# Designing a nanobody against the EpsI domain of an unclassified Nocardioides

Target, a methanolan biosynthesis EpsI domain-containing protein: MVPTLVVGVGIAGAVTLRPFLSDDADQTSAAAPDFKGYVASDMRDRMITSAESVLGKSIPDTANPKFVAGTAEFQELEQANYADADYMNVLFGDKASHSVQLYSGHTSDAPNPNAYCWGIDTGRQVSCEVEKLSSGASMVTTVTPFLRAPEFGRGKFKMVDYRTLSQNDLANIDVERAVRVIHPGGFEIMVTERIAGPSSLDDDAFSVPSDAMEKLASEATLAIPRPR

Starting binder, a nanobody: QVQLVESGGGLVQAGGSLRLSCAASGRISDDSFMGWFRQAPGKEREFVAVVGVGDGDTDYAHSVKGRFTISRDNAKNTVYLQMNSLKPEDTAVYYCAVKNLLHFGHYYFYWGQGTQVTVSS

Predicted complex (target, then binder):
Amino acid sequence: MVPTLVVGVGIAGAVTLRPFLSDDADQTSAAAPDFKGYVASDMRDRMITSAESVLGKSIPDTANPKFVAGTAEFQELEQANYADADYMNVLFGDKASHSVQLYSGHTSDAPNPNAYCWGIDTGRQVSCEVEKLSSGASMVTTVTPFLRAPEFGRGKFKMVDYRTLSQNDLANIDVERAVRVIHPGGFEIMVTERIAGPSSLDDDAFSVPSDAMEKLASEATLAIPRPR
Amino acid sequence: QVQLVESGGGLVQAGGSLRLSCAASGRISDDSFMGWFRQAPGKEREFVAVVGVGDGDTDYAHSVKGRFTISRDNAKNTVYLQMNSLKPEDTAVYYCAVKNLLHFGHYYFYWGQGTQVTVSS
């Protein structure tokens, strides 16, 4: 008996890029970021409150969300220096089992959202969808497997071709759904859900509704300006 | 910040070969990938090849597999693209890219300025 890897809707839908809402751009729109009145020290509470409001009970139950503001060189910043941040991130849950992440930061490639689909043809991504929003931003939704191994738990990741995986292999896999809204000025808001040892690699593996992730990622007030 | 400098582009006859180089400066984590994308006039930028910084694992677009080889010199933070059996449809600006891991599951792209490859028939 040859075991068959799960052939779910997510796997079947992963092989093509589709416009998210090709004729409905007016329904899905991220307003452009506006930094008038920006106060960097407010962002920890704003990001946590927005995630809890939009994602609600879908967030893994944890006592302490973990907030980080940092530089592009991966140096964590104290609150007094949050105005120097290149990114800010909130982690809910436990990275070893089930987590939700809200990220705000910068990217150098707002014109090339299709680059986030780099692994779709080679099975390194289960799915990738790109939608142009009426504001000029792009929304990119990916589902990506990662090989989980003790050596990779130190911040190293290994690419894996999901088409080679059996059901038994999934115990060693993390799967991540990420929704990114990428604004023309190089501002990015990303919401992720990551599941360790998933039962499948399709959308049913995830507990956070995709439309809630899209709504949260579209909140332009979560963007942060570039450091001066 | 990561800065990328490409070299090695040029004009070549169909069936010929070129070798592109991309030198990276700045911090590149072991979780990162380095690679190449290309963009022909009027088309979207498309994936060509990638190599993992930490594990050396490679991946290629179907259109170049078997003809192109990506390799990396860890000591120099430099990635190479050996392009053999070039075809007119390989004509494009080739961009070096680094997908630098900032957080779990998040990659930040850095791009070079590009180098032109033109394959004449």

Residues are numbered sequentially along each chain. All structures and binding outcomes here are computed predictions, not measurements.

## The site

The target offers a mostly nonpolar, aromatic surface with charge at its edges. A helix carries A115, Y116 and W118; strands present Y87, Y103, F146 and M190; loops add F74, F157 and M159. Around them lie the positive side chains of R124, K156 and K158. In the starting model, the binder's framework residues F37, F47 and W111 cover A115 and W118, its CDR2 residue D59 forms a salt bridge with R124, and its CDR3 spreads over the strands.

## The CDR2 tip and the CDR3 crown

Round 1. G54 sits at the tip of CDR2 without a steady target contact. In CDR3, F104 packs on K95 and G105 makes only slight contact. What happens with G54I, F104P and G105S together?

Result: the new design is far superior by the score and becomes the parent. I54 now packs on F152, K156 and K158, P104 on Y87, N89 and Y103, and S105 on F74 and Y87. P104 also gains a backbone H-bond to Y103. The added nonpolar contact probably helps, but the binder also shifts its pose, and the three substitutions cannot be ranked separately.

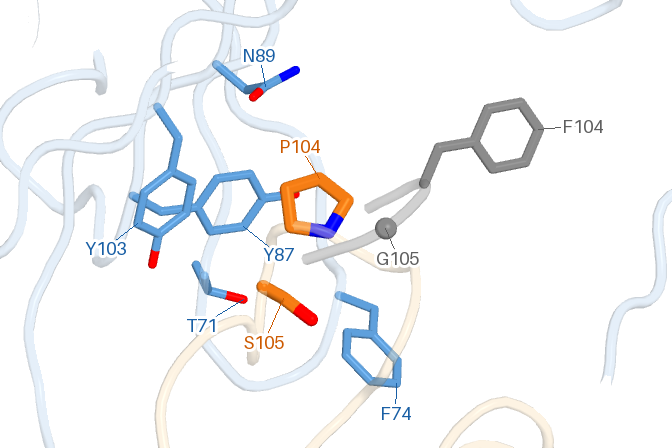
F104P and G105S beside target residues T71, F74, Y87, N89 and Y103, with the old side chains gray, the new ones orange, the target's residues blue, and the old binder laid onto the new pose. Only one of the repeated predictions is pictured each time, with dashes for its possible hydrogen bonds; a bond that most other predictions lack is treated as absent in the text.

Round 2. Near the end of CDR3, F109 packs on the target's A115 and Y116. Can a small polar residue, F109T, take its place?

Result: predicted affinity decreases greatly, and the parent stays. T109 keeps a backbone H-bond, now to T107 instead of S108, but the packing on A115 and Y116 is gone. Threonine is probably too small and too polar to replace the ring here, though the pose shifts too.

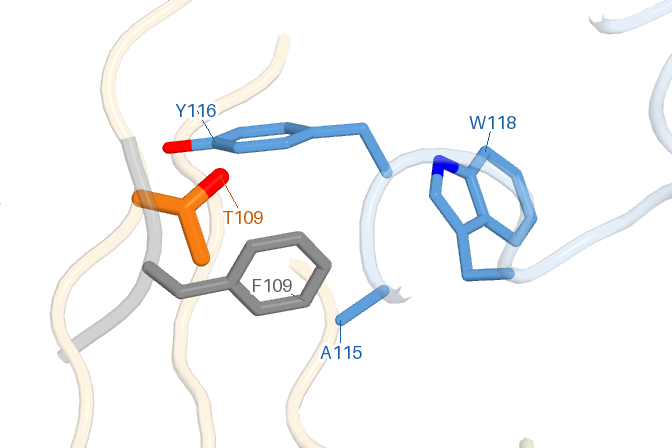
F109T beside target residues A115, Y116 and W118.

Round 3. V50 packs on W118 and M159, D55 packs on F152 and K158, and Y110, late in CDR3, contacts the target only lightly. What do V50L, D55N and Y110R do together?

Result: computed binding is essentially unchanged, so the parent stays. L50 keeps W118 but loses M159, and R110 still makes only light contact. N55 gains side-chain H-bonds to the backbone of G155 and F157, while the salt bridges D30–K156 and D57–R124 disappear. The new polar contacts may offset the lost charge pairs.

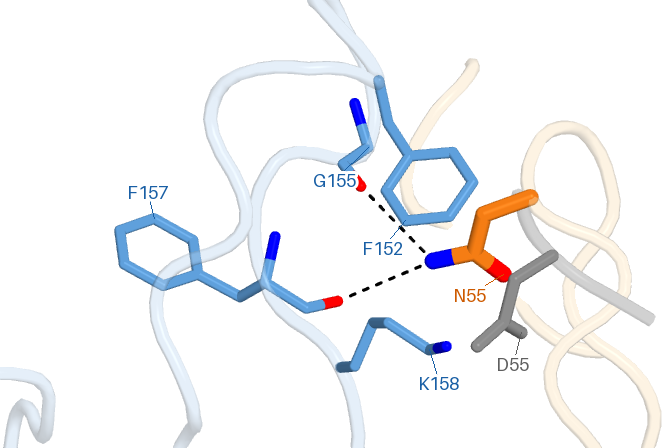
D55N beside target residues F152, G155, F157 and K158.

Round 4. P104 lies in the CDR3 crown against Y87, N89 and Y103. Does P104N suit the same place?

Result: N104 gives a poorer predicted binder, and the parent is kept. It packs on K95 instead, losing all three former partners and the backbone H-bond to Y103. S105 also leaves F74 and Y87. Asparagine's polar side chain is likely a weaker match for the aromatic surface.

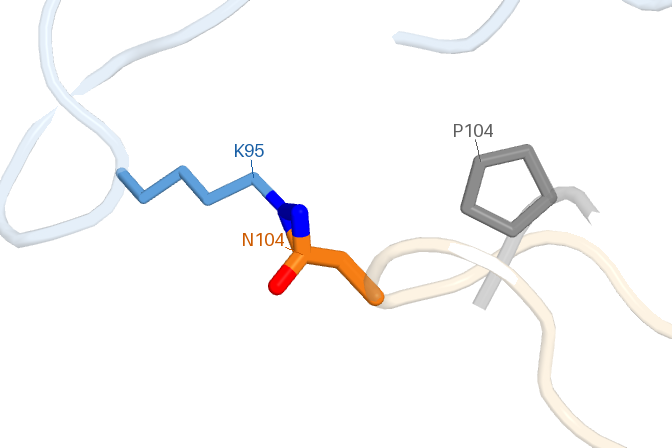
P104N beside target residue K95, with the old binder laid onto the new pose.

## The CDR3 arm

Round 5. S105 packs on F74 and Y87, Y108 on the target's H106, T107 and S108, and Y110 touches the target only slightly. How do S105K, Y108W and Y110F fare as a set?

Result: the set is level with the parent, which stays. K105 keeps both of its partners, W108 exchanges S108 for Y103, and F110 has no steady contact. L101 gains M159 and Y107 gains a backbone H-bond to Y116, but P104 loses Y87 and Y103. These gains and losses may roughly cancel.

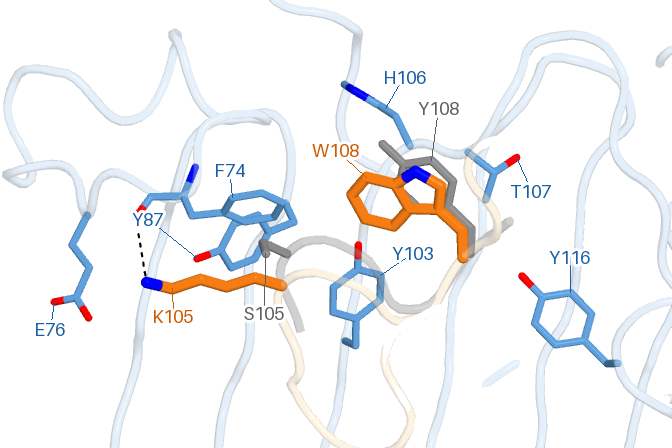
Y108W and S105K beside target residues F74, E76, Y87, Y103, H106, T107 and Y116.

Round 6. In CDR1, D30 forms a salt bridge with K156. In CDR3, S105 packs on F74 and Y87, while the binder's H106 packs on F74 and H-bonds to the backbone of A72. What follows from D30Y, S105W and H106A?

Result: by the score this design is far inferior, and the parent stays. Y30 only packs on K156, W105 moves to N89, and A106 keeps F74 but not the H-bond. P104 also loses Y87 and N89. Neutral tyrosine cannot replace the charge pair, which may be part of the cost; the shares are not separable.

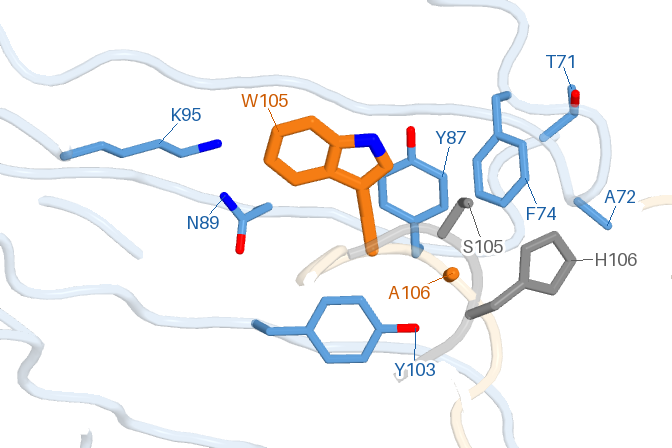
S105W and H106A beside target residues T71, A72, F74, Y87, N89, K95 and Y103.

Round 7. Y108 is tested alone, in its place over the target's H106, T107 and S108. Is arginine, Y108R, a good exchange?

Result: predicted affinity increases, and R108 is carried forward in a new parent. R108 still packs on H106 and T107 but loses S108, and P104 loses Y87. The listed contacts do not explain the gain.

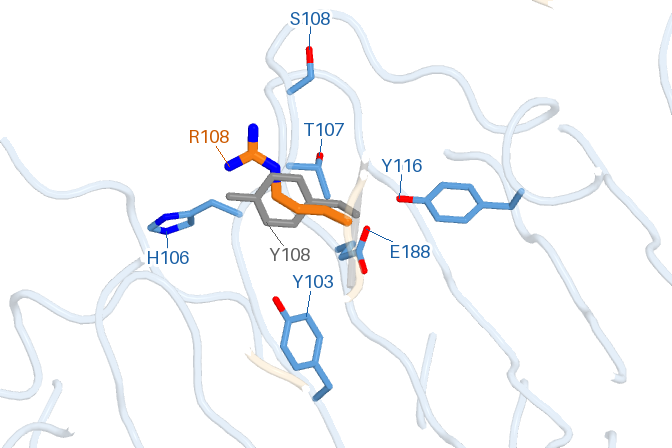
Y108R beside target residues Y103, H106, T107, S108, Y116 and E188.

Round 8. The binder's H103 only grazes F74 and Y87. Does H103S matter?

Result: computed binding holds steady, and the parent stays. S103 has no steady contact, which may matter little because the histidine had so few. Nearby, P104 gains Q101 but loses N89 and both its packing on and backbone H-bond to Y103; why this carries no visible cost is unclear.

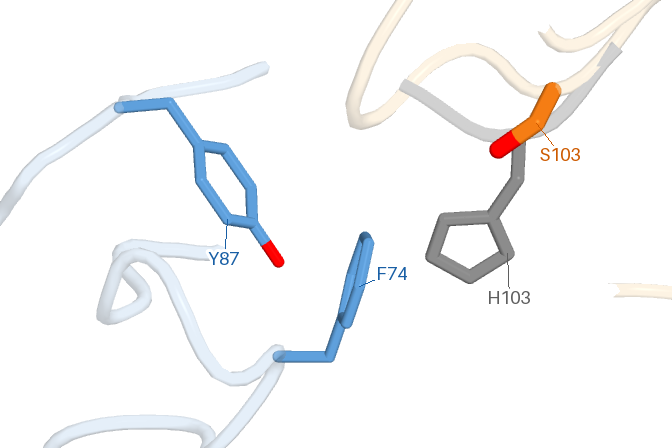
H103S beside target residues F74 and Y87.

## The CDR3 core and CDR2

Round 9. L101 packs on F146, L102 on F146 and F157, and F109 on A115 and Y116. Can L101A, L102M and F109L replace them?

Result: this is a far poorer predicted binder, so the parent remains. M102 and L109 keep their partners, but A101 has none. The backbone H-bond from T58 to R124 and the packing of K99 on Y116 also vanish. Alanine is probably too small to fill the space beside F146, though its effect is not isolated.

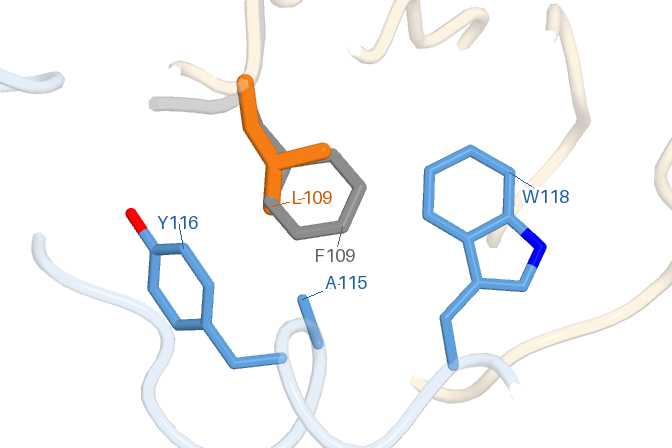
F109L beside target residues A115, Y116 and W118.

Round 10. Y107 packs on Y103 and M190 and H-bonds to Q101. What if Y107E is joined by D55E in CDR2 and F109W in CDR3?

Result: computed binding goes down sharply, and the parent stays. E55 keeps F152 and K158, and W109 even adds W118, but E107 loses every steady contact. I54 also leaves F152, and D57 loses its salt bridge with R124. A charged glutamate likely suits the surface of Y103 and M190 poorly.

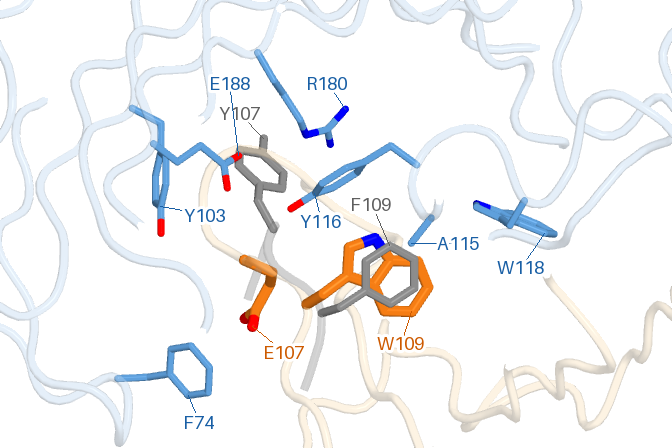
Y107E and F109W beside target residues F74, Y103, A115, Y116, W118, R180 and E188.

Round 11. Three CDR2 neighbors change: I54S, D55E and D57L. I54 packs on F152, K156 and K158, D55 on F152 and K158, and D57 pairs with R124. How does the altered loop do?

Result: it is inferior by the score, leaving the parent in place. S54 only grazes K156, E55 keeps K158 but not F152, and L57 packs on M159. The D30–K156 salt bridge is lost as well. Leucine has no charge to pair with R124, a plausible part of the loss.

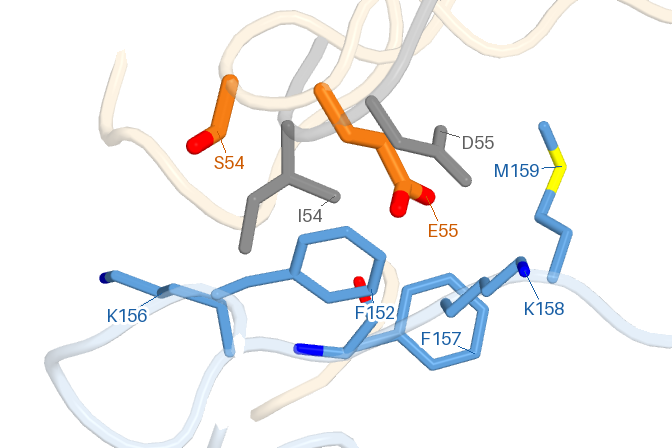
D55E and I54S beside target residues F152, K156, F157, K158 and M159.

Round 12. F33 in CDR1 packs on W118. What is the effect of F33A with I54S and Y107P?

Result: predicted affinity falls by a large margin, and the parent stays. A33 touches nothing steadily and S54 only brushes F152. P107 keeps Y103 and M190 but loses the H-bond to Q101. The two smaller side chains probably leave nonpolar surface uncovered, although the three effects remain mixed.

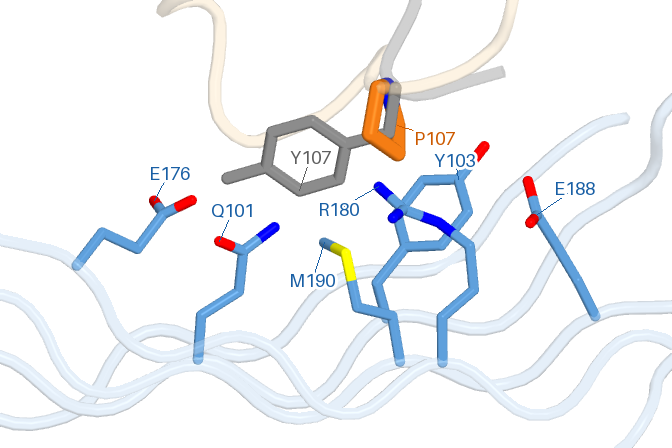
Y107P beside target residues Q101, Y103, E176, R180, E188 and M190.

## Charges and edges

Round 13. K99 packs on Y116 with its like charge close to R180. Does leucine help in K99L, P104L and H106L?

Result: the triple substitution is a poorer predicted binder, and the parent stays. L99 moves to W118, L104 loses all steady contact, and L106 exchanges F74 for Y103 and M190. The pose shifts, and D57 loses R124. Removing the like charge near R180 evidently does not make up for the other changes.

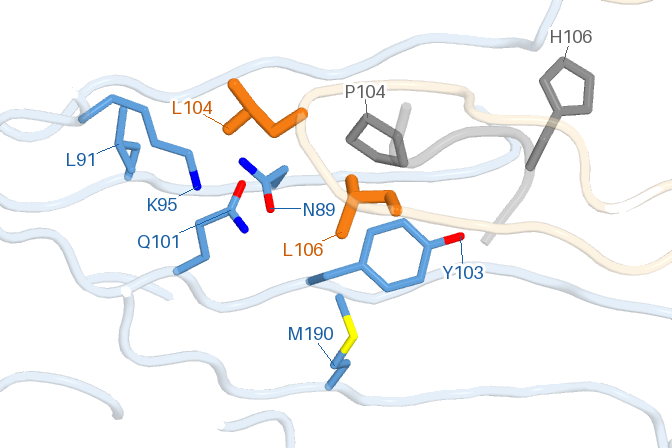
P104L and H106L beside target residues N89, L91, K95, Q101, Y103 and M190, with the old binder laid onto the new pose.

Round 14. D57 and D59 in CDR2 both form salt bridges with R124, and R108 packs on the target's H106 and T107. What do D57P, D59S and R108H give?

Result: computed binding drops heavily, so the parent is unchanged. P57 still packs on R124, S59 keeps T122, and H108 H-bonds to the backbone of the target's H106. Both salt bridges are gone, however, and the pose shifts. Losing two negative charges opposite R124 is a likely contributor.

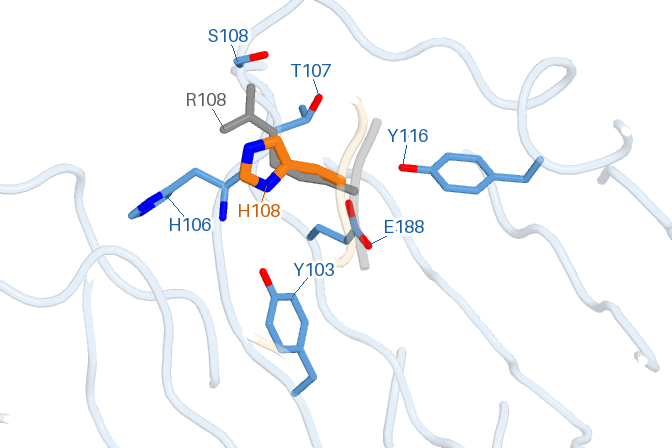
R108H beside target residues Y103, H106, T107, S108, Y116 and E188.

Round 15. N100, in CDR3, has no steady target contact. Can N100R put it to use?

Result: the design is inferior by the score, and the parent stays. R100 does pack on F74, but the pose shifts: F33 leaves W118, D55 leaves K158, and T58 loses its backbone H-bond to R124. The larger, charged side chain may disturb contacts worth more than the one it adds.

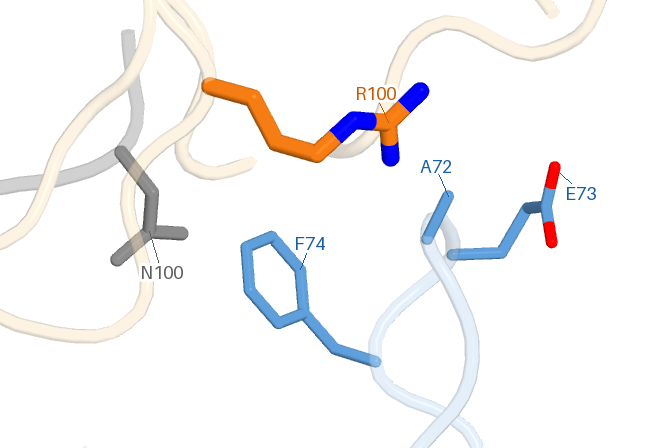
N100R beside target residues A72, E73 and F74.

Round 16. F109 again packs on A115 and Y116. Does a long positive side chain, F109R, work there?

Result: predicted affinity decreases greatly, and the parent is retained. R109 only grazes A72 and D86. V50 leaves W118, and K99 leaves Y116. A charged side chain is probably a poor match for this nonpolar patch.

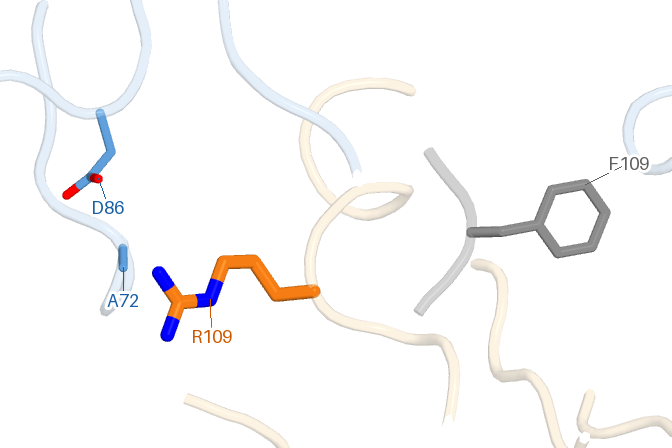
F109R beside target residues A72 and D86, with the old binder laid onto the new pose.

The overall best is therefore the parent from round 7, which carries G54I, F104P, G105S and Y108R and is a far better predicted binder than the start.

Final design: QVQLVESGGGLVQAGGSLRLSCAASGRISDDSFMGWFRQAPGKEREFVAVVGVIDGDTDYAHSVKGRFTISRDNAKNTVYLQMNSLKPEDTAVYYCAVKNLLHPSHYRFYWGQGTQVTVSS

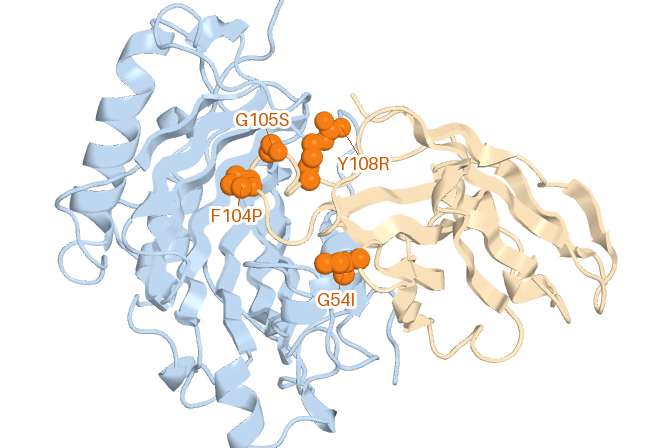
The whole final complex, with the target pale blue, the binder pale orange, and the side chains that differ from the start as orange spheres.

## What this target wants from a binder

The clearest preference in the predictions is for phenylalanine at 109, against A115 and Y116. Threonine and arginine each fail there alone; leucine and tryptophan keep the packing but appear only in losing combinations. Proline at 104 is favored over asparagine, and arginine at 108 over tyrosine, though the contacts leave the latter unexplained.

Elsewhere the evidence is mixed, because substitutions came together. It leans toward nonpolar bulk at 33, 54 and 101, facing W118, F152 and F146, and toward tyrosine at 107, near Q101, Y103 and M190. Aspartates at 57 and 59 suit R124, and D30 suits K156, yet round 3 loses the D30 and D57 salt bridges at no visible cost.

Some positions look tolerant: 103 accepts serine, and changes at 50, 105 and 110 appear in sets that match the parent. The predictions advise against arginine at 100, and suggest caution with glutamate at 107 and with shrinking several nonpolar side chains at once. A new contact is no guarantee of a better score if the pose shifts and older contacts are lost.